Tuning an antibody against a RelE/ParE family toxin

A phenylalanine on a strand, with helix-borne leucines for neighbours, marks this site on a type II toxin-antitoxin system RelE/ParE family toxin from the Parcubacteria group. The binder is an antibody Fv. All structures and effects described here come from computer prediction, and real binding may differ.

Target: MFEISFDSRALKDLQTIPRQSALLLSKVLAIMEGNPFAPELRVKKLEDPLVGYRVRKGDYRILFEVVGKKVFVYAIRHRKDAYR

Starting design: VH: EVQLQESGPSLVKPSQTLSLTCSVTGDPDEGFKFSWIRKFPGNKLEYMGYIDFDGDGGYHPSLKSRISITRDTSKNQYYLQLNSVTTEDTATYYCASLTSNVWGAGTTVTVSS VL: DIVLTQSPATLSVTPGDSVSLSCRASQSIFFLLHWYQQKSHESPRLLIKYVQVLESGIPSRFSGSGSGTDFTLSINSVETEDFGMYFCQQAVDEIRTFGGGTKLEIK

Computed backbone of the complex, before any changes:
């Protein structure tokens, strides 16, 4: 069981996410609580200068780090955004 | 399988300290986040505070001045101390881990003269 | 401070009816909302995570919807074991907040 927490930047990102995308992301978060690296998530390790991992679902991606049994979501970005 | 069991007094006088123990059986993993939660007469729930597997914790702002949540990992026990109780602290007290989706059975504490 | 307001306070129904329970947040909690059930003399039981994701073992007659500040728990064809209290809970802050609850009772 993994504990998911959100950085203030990621909470700010959530404010602009369309309802339909939020519903898809809710399912991703529930899977991540069981295993953030579950095969169905198709997690990809981010390359420098980015840190951690990403999960893509629909038009959005969840950027996160894992320390022990804690998943720290630090950004939720639209696919077209290069950096934020 | 992780199980939680509350123990402590059922009656406490006003101005005293309420002390409760939560005994944990089974092997909680590193995602275990322990909490004290209480249900008042009238069915309102209040999240009192937590302590995580690493020993980091936090308290409800309204309780911060008089609450202490601690643990003894060698005994697999967690504790609540609530100082200076009043009749408004009458409630059923649960130990729980919301992250592990496990709750104790609850213990009813009455604060009365 | 995030306040969750549940309505109605009491909902009286006959088994077989379909019902909707409302939870309104004082500020956006996005989709970070969970639903709990508590029957008489039992501990709370998690029903739904993140608005819509059913916990393992929860019957499919339960469903959730909403986002932002307005959320709904729906029970399609209420069964006798469904009577009890229902609470929403915000999962934005580490110090959680529960709604005031809705009592689902037999008519």
């Amino acid at each position: 069981m993994f504990e998911i927490s959100f950085d203030s930047r990621a909470l700010k990102d959530l404010q602009t996410i369309p309802r339909q995308s939020a519903l898809l992301l809710s399912k991703v978060l529930a899977i991540m609580e069981g295993n953030p690296f579950a095969p169905e998530l198709r997690v990809k390790k981010l390359e420098d200068p980015l840190v951690g991992y990403r999960v893509r679902k629909g038009d959005y991606r969840i950027l996160f780090e894992v320390v022990g049994k804690k998943v720290f979501v630090y950004a939720i970005r639209h696919r077209k955004d290069a950096y934020r | 399988e992780v199980q939680l069991q509350e123990s402590g007094p059922s009656l406490v006088k006003p101005s005293q300290t309420l002390s409760l123990t939560c005994s944990v059986t089974g092997d909680p993993d590193e995602g275990f986040k322990f909490s004290w939660i209480r249900k008042f007469p009238g069915n309102k729930l209040e999240y009192m505070g937590y302590i995580d597997f690493d020993g980091d914790g936090g308290y409800h702002p309204s309780l911060k001045s008089r609450i202490s949540i601690t643990r003894d990992t060698s005994k697999n026990q967690y504790y609540l101390q609530l100082n200076s109780v009043t009749t408004e602290d009458t409630a059923t007290y649960y130990c729980a881990s919301l992250t592990s989706n496990v709750w104790g059975a609850g213990t009813t504490v009455t604060v009365s003269s | 401070d995030i306040v969750l307001t549940q309505s109605p306070a009491t909902l009286s129904v006959t088994p077989g009816d379909s019902v909707s329970l409302s939870c309104r947040a004082s500020q956006s909690i996005f989709f970070l909302l969970h639903w709990y059930q508590q029957k008489s003399h039992e501990s709370p039981r998690l029903l739904i995570k993140y608005v819509q994701v059913l916990e393992s073992g929860i019957p499919s007659r339960f469903s959730g919807s909403g986002s932002g500040t307005d959320f709904t728990l729906s029970i399609n064809s209420v069964e006798t074991e469904d009577f009890g209290m229902y609470f929403c809970q915000q999962a934005v802050d580490e110090i959680r907040t529960f709604g005031g609850g809705t009592k689902l009772e037999i008519k």

Antibody residues carry H: or L: for heavy or light chain, and target residues have no prefix. Numbering is sequential along each chain.

That phenylalanine is Phe6. The light chain covers it and a helical surface running from Leu11 to Glu33, while the heavy chain meets a charged patch of Glu3, Lys69 and Lys70. Each trial is made on the running best and compared with it.

What does L:Gln52Tyr do? This CDR-L2 glutamine rests on Leu23 and hydrogen bonds to its backbone and to Ser26.

Result: Computed binding goes up, and the substitution is kept. The tyrosine gives up those hydrogen bonds and lies against Ala22 and Leu23. Covering these nonpolar side chains is probably worth more than bonds that water can also supply.

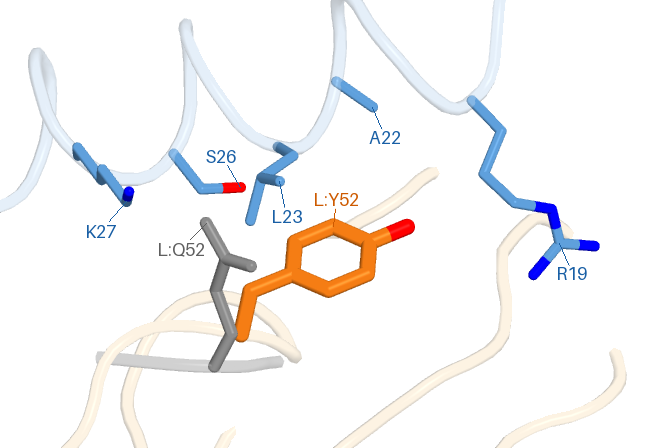
L:Gln52Tyr near Ala22, Leu23 and Ser26, with the old side chain gray, the new one orange and target residues blue. Each close-up shows one of several predicted models, with close polar atoms joined by dashes; a bond that most other predictions lack is treated as absent in the text.

How does L:Phe31Val fare? The CDR-L1 phenylalanine contacts Leu14, Ala22, Leu25, Ser26 and Leu29.

Result: Computed binding goes up sharply, and the valine joins the running best. It touches only Ala22 and Ser26, while neighbouring L:Phe30 shifts from Leu11 and Gln15 toward Ile17, Ala22 and Leu25. The ring at position 31 may have been too bulky to let the loop settle. A residue that touches a lot does not necessarily fit well.

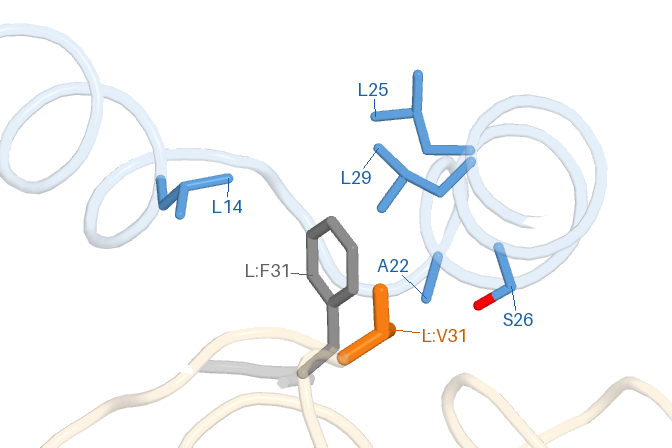
L:Phe31Val with Leu14, Ala22, Leu25, Ser26 and Leu29.

What happens with H:Gly31Asp/L:Tyr50Trp? The CDR-H1 glycine only grazes Met1 and Lys69. The CDR-L2 tyrosine lies along Ser26, Leu29, Ala30 and Glu33, hydrogen bonding to Glu33 and, through a backbone bond, to Ser26.

Result: There is a large drop in computed binding, so the pair is discarded. The tryptophan keeps the tyrosine's contacts and the aspartate presses on Met1 and Lys69, but H:Asp29 loses its hydrogen bond to the Met1 backbone and H:Asp54 its salt bridge to Lys70. Either a disturbed heavy-chain loop or an oversized ring could be responsible.

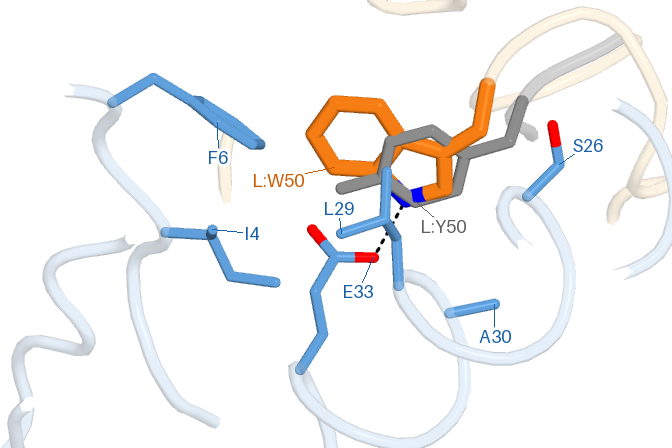
L:Tyr50Trp with Ser26, Leu29, Ala30 and Glu33.

Where does L:Phe30Gly/L:Val92Phe lead? L:Phe30 now sits against Leu14, Ile17, Ala22 and Leu25, and L:Val92 in CDR-L3 touches Leu11.

Result: Computed binding goes up, and both substitutions are carried forward. The glycine barely reaches Leu14, while the new phenylalanine covers Leu11 and Gln15. L:Ser28 also meets Gln15, L:Val31 trades Ser26 for Leu25, and L:Glu94 is no longer close to the like-charged Glu3. Moving bulk from one loop to another may seat the light chain better, though neither change can be credited alone.

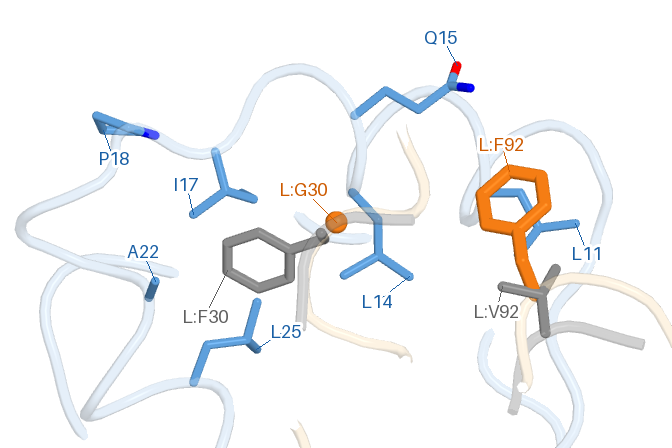
L:Phe30Gly/L:Val92Phe with Leu11, Leu14, Gln15, Ala22 and Leu25.

What about L:Tyr52Phe, which removes a hydroxyl? The tyrosine currently touches Ala22, Leu23 and Ser26.

Result: Computed binding holds steady, and the tyrosine stays. Phenylalanine meets the same residues, suggesting that the hydroxyl adds little.

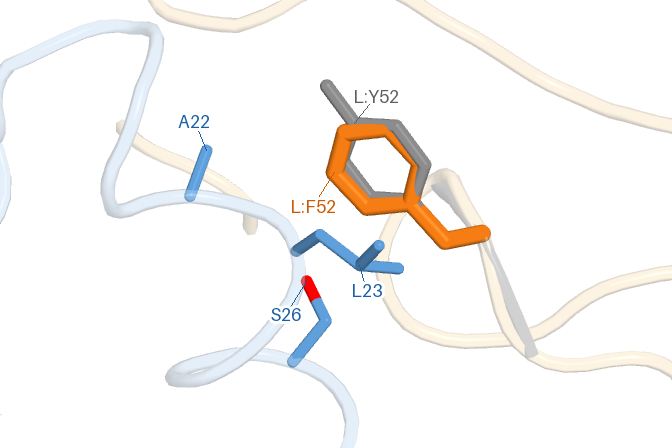
L:Tyr52Phe beside Ala22, Leu23 and Ser26.

What comes of L:Val53Ile? This CDR-L2 valine lies against Ser26, Lys27 and Ala30.

Result: Computed binding is about the same, so the valine remains. Isoleucine has the same partners, and L:Tyr52 loses touch with Ser26. The extra carbon seems to find nothing new to cover.

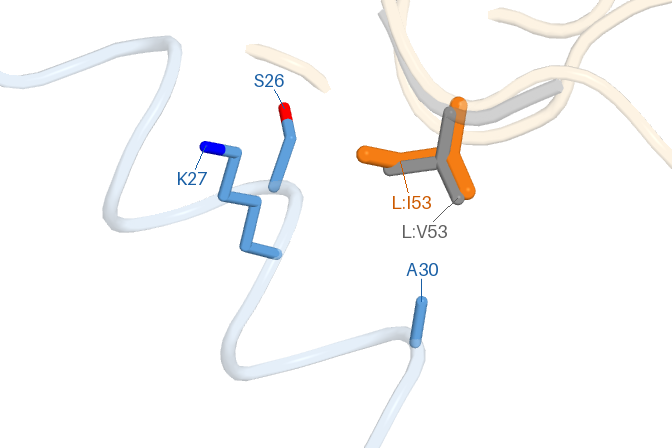
L:Val53Ile beside Ser26, Lys27 and Ala30.

How does the design respond to L:Val31Trp/L:Tyr52Asn? The valine touches Ala22 and Leu25, and the tyrosine Ala22, Leu23 and Ser26.

Result: Computed binding goes down steeply, and the pair is dropped. The complex can no longer be placed reliably, so there are no new contacts to trust. A big ring at 31 and a polar residue at 52 each run against an earlier gain, and either or both could be the cause.

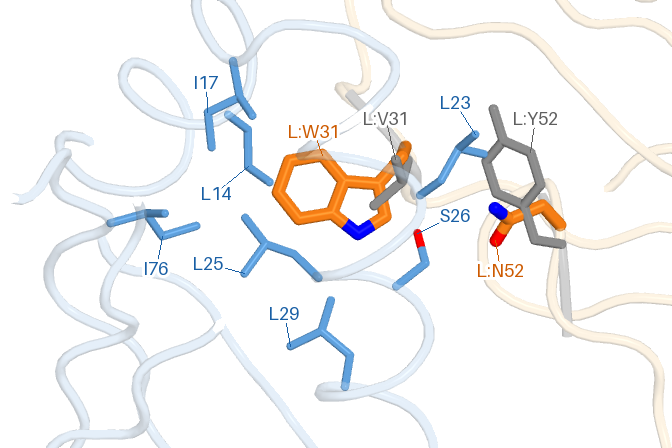
L:Val31Trp/L:Tyr52Asn with Leu14, Leu23, Leu25, Ser26 and Leu29.

What is the effect of H:Glu30Leu? The CDR-H1 glutamate leans on Lys69.

Result: Computed binding hardly moves, and the glutamate is retained. Leucine makes no lasting contact with the target, and H:Asp29 loses its hydrogen bond to Met1. Those interactions appear to contribute little.

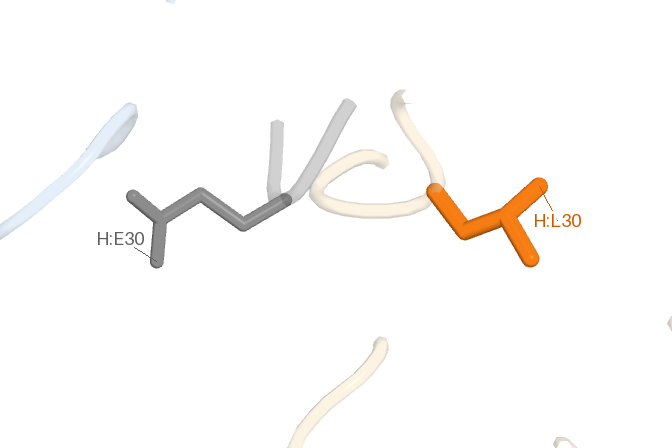
H:Glu30Leu, with the old binder laid onto the new pose and no target residue close enough to draw.

What does L:Leu32Glu bring? In the running best, this CDR-L1 leucine touches both Phe6 and Leu14.

Result: Computed binding goes down a long way, so the leucine stays. Glutamate still reaches Phe6 but loses Leu14. The likely cost is stripping water from a charged group and placing it among nonpolar side chains with no positive partner.

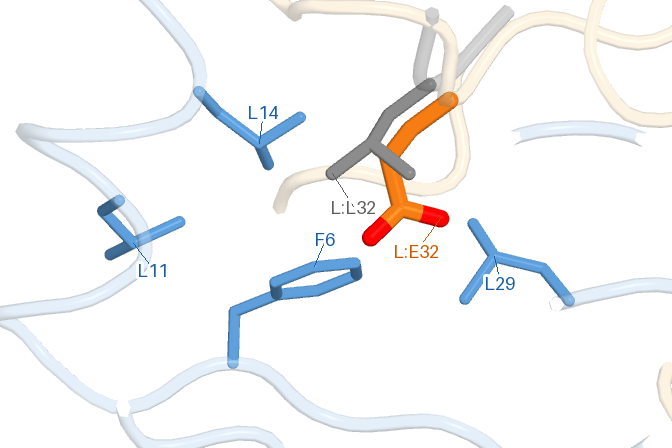
L:Leu32Glu among Phe6, Leu11, Leu14 and Leu29.

And L:Tyr50Thr? The tyrosine spans Ser26, Leu29, Ala30 and Glu33, with hydrogen bonds at both ends of that stretch.

Result: This sends computed binding far down and is rejected. No dependable pose emerges. Threonine keeps a hydroxyl, but is probably too short to cover the helix as the ring does.

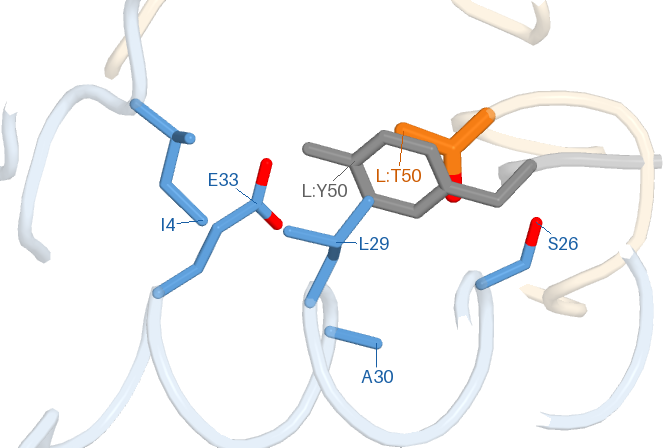
L:Tyr50Thr with Ser26, Leu29, Ala30 and Glu33.

How does L:Phe92Trp compare? The phenylalanine rests on Leu11 and Gln15.

Result: Computed binding is essentially unchanged, and the phenylalanine is kept. Tryptophan rests on the same residues, so there seems to be room for a larger ring but no reward for it.

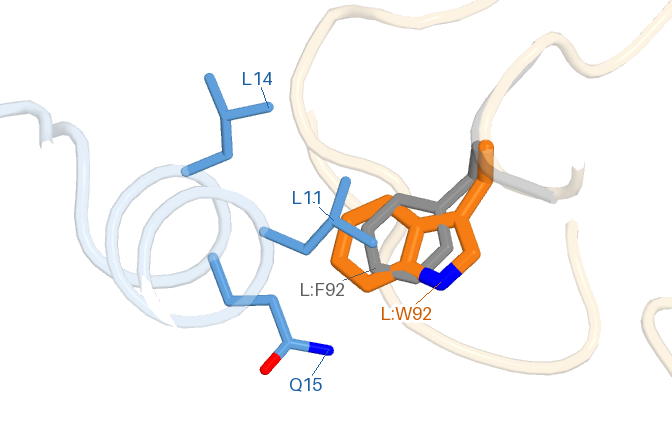
L:Phe92Trp near Leu11, Leu14 and Gln15.

What follows from L:Tyr50Phe? Besides lying along the helix, the tyrosine offers its hydroxyl to Glu33.

Result: Computed binding stays level, and the running best is unchanged. Phenylalanine loses the hydrogen bond to Glu33 but preserves the packing and the backbone bond to Ser26. Set beside the threonine trial, this points to the ring as the part that matters.

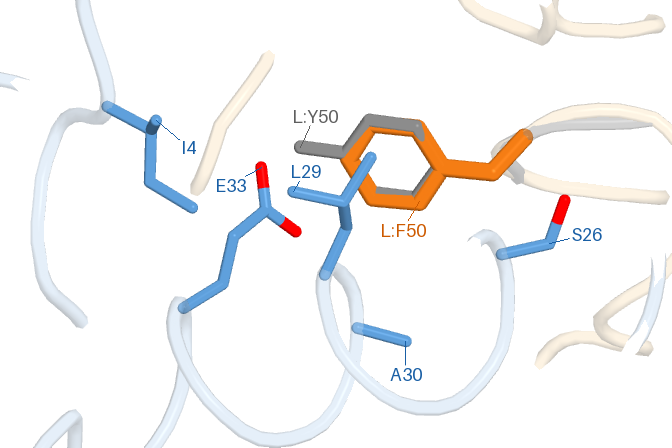
L:Tyr50Phe with Ser26, Leu29, Ala30 and Glu33.

What happens with H:Asp52Ser/L:Phe92Ser? The CDR-H2 aspartate forms a salt bridge with Lys70, and the phenylalanine covers Leu11 and Gln15.

Result: Computed binding goes down, and neither serine is adopted. H:Ser52 only brushes Glu3, and L:Ser92 only brushes Leu11. L:Ser28 loses a backbone hydrogen bond to Gln15, and L:Glu94 is again close to Glu3. Lost charge pairing and lost nonpolar cover may both contribute.

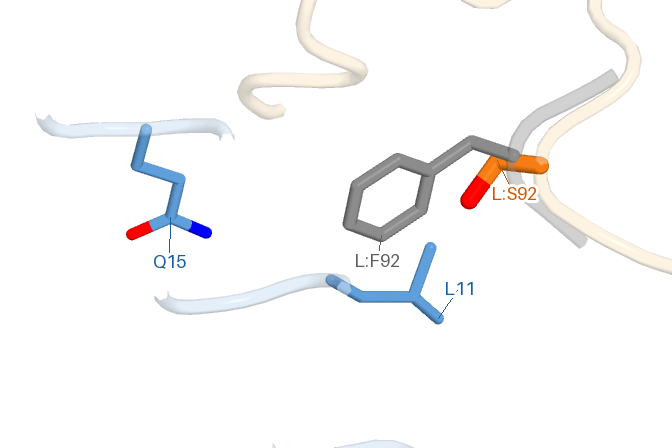
L:Phe92Ser beside Leu11 and Gln15.

What does L:Lys49Arg do? This framework lysine makes a salt bridge with Glu33.

Result: Computed binding shows no real change, so the lysine remains. Arginine forms the same bridge, and either positive side chain appears to serve.

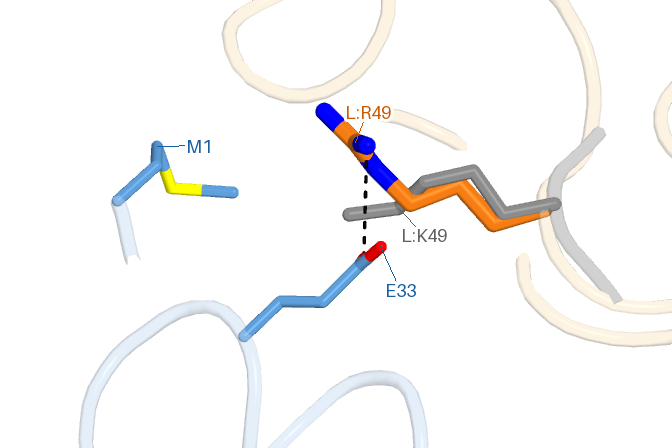
L:Lys49Arg with Met1 and Glu33.

How does H:Asp52Tyr/L:Phe92Thr fare? Again the aspartate starts out paired with Lys70, and the phenylalanine against Leu11 and Gln15.

Result: Computed binding comes out about even, and the pair is not taken up. The tyrosine lies against Glu3 and Lys70, the threonine holds on to Leu11, and H:Thr99 gains contact with Met1 and Glu33. Meanwhile the H:Lys33 salt bridge to Glu3 goes, as do the H:Glu30 contact with Lys69 and the L:Ser28 bond to Gln15. New packing may offset these losses. Unlike the serines, both replacements stay in firm contact with the target.

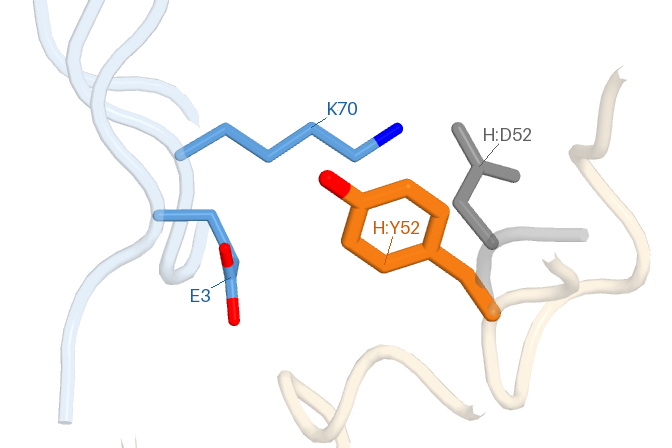
H:Asp52Tyr with Glu3 and Lys70.

What about L:Tyr52Ile? The tyrosine sits on Ala22, Leu23 and Ser26.

Result: Computed binding is little altered, and the tyrosine stays. Isoleucine touches Leu23, Ser26 and Lys27. L:Val51 also reaches Leu23, and L:Val31 swaps Leu25 for Leu23 and Ser26. The position seems to need nonpolar bulk against Leu23, with or without a ring.

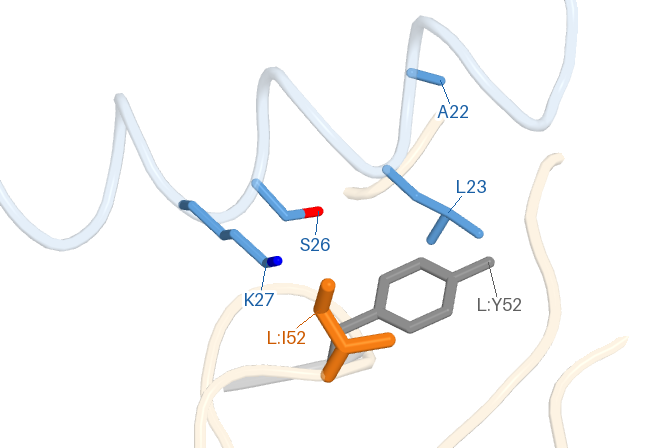
L:Tyr52Ile with Ala22, Leu23, Ser26 and Lys27.

Where does H:Asp54Tyr/L:Leu32Ala lead? The CDR-H2 aspartate pairs with Lys70, and the leucine contacts Phe6 and Leu14.

Result: Computed binding goes down heavily, and the pair is set aside. The tyrosine loses the salt bridge and only skims Lys69. Alanine touches Phe6 but not Leu14, and L:Glu94 ends up near Glu3. Losing Leu14 echoes the glutamate trial at position 32, but the missing salt bridge could matter too.

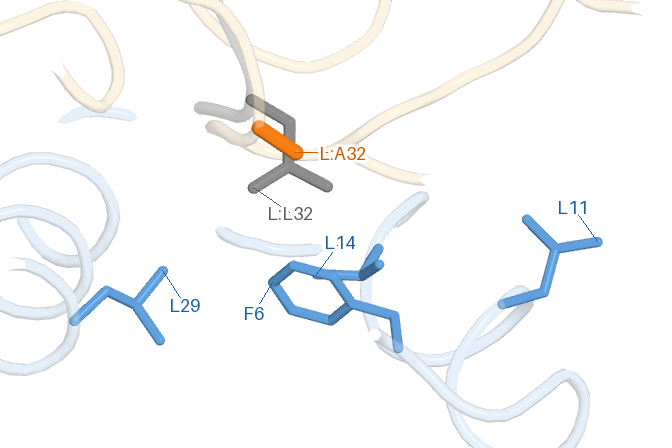
L:Leu32Ala among Phe6, Leu11, Leu14 and Leu29.

The best design overall carries L:Phe30Gly/L:Phe31Val/L:Gln52Tyr/L:Val92Phe, with the heavy chain unchanged. Its computed binding is far above that of the start, and its interface is predicted with confidence.

Final design: VH: EVQLQESGPSLVKPSQTLSLTCSVTGDPDEGFKFSWIRKFPGNKLEYMGYIDFDGDGGYHPSLKSRISITRDTSKNQYYLQLNSVTTEDTATYYCASLTSNVWGAGTTVTVSS VL: DIVLTQSPATLSVTPGDSVSLSCRASQSIGVLLHWYQQKSHESPRLLIKYVYVLESGIPSRFSGSGSGTDFTLSINSVETEDFGMYFCQQAFDEIRTFGGGTKLEIK

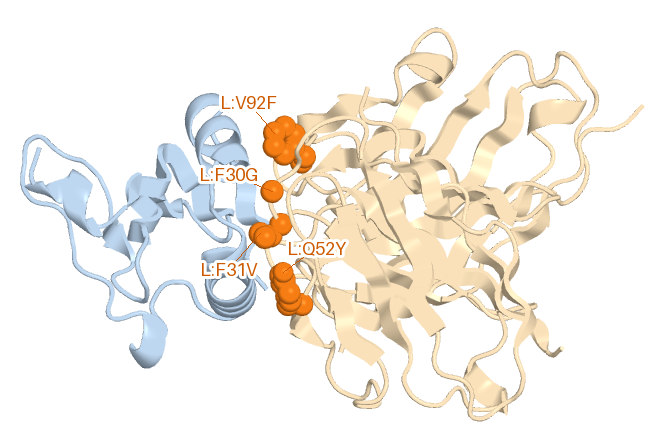
The final complex, with the target pale blue, the binder pale orange and the side chains that differ from the start as orange spheres.

The predictions favor well-fitted nonpolar cover over this target's helices. The clearest needs are leucine at light-chain position 32, against Phe6 and Leu14, and a tyrosine or phenylalanine ring at 50, along Ser26 to Glu33. Position 31 does better with compact valine than with phenylalanine, and 52 prefers tyrosine, phenylalanine or isoleucine against Leu23. Glycine at 30 is favored together with phenylalanine at 92, over Leu11 and Gln15, where tryptophan does as well. Valine or isoleucine suits 53, and lysine or arginine at 49 pairs with Glu33.

On the charged patch, the best design sets H:Asp29 against Lys69, H:Asp52 and H:Asp54 against Lys70, and H:Lys33 and L:Arg96 against Glu3, which also hydrogen bonds to H:Thr99. None of these was changed alone, so their individual worth is uncertain. The predictions argue against a negative charge beside Phe6, a short side chain in place of L:Tyr50, and a bulky ring at light-chain position 31.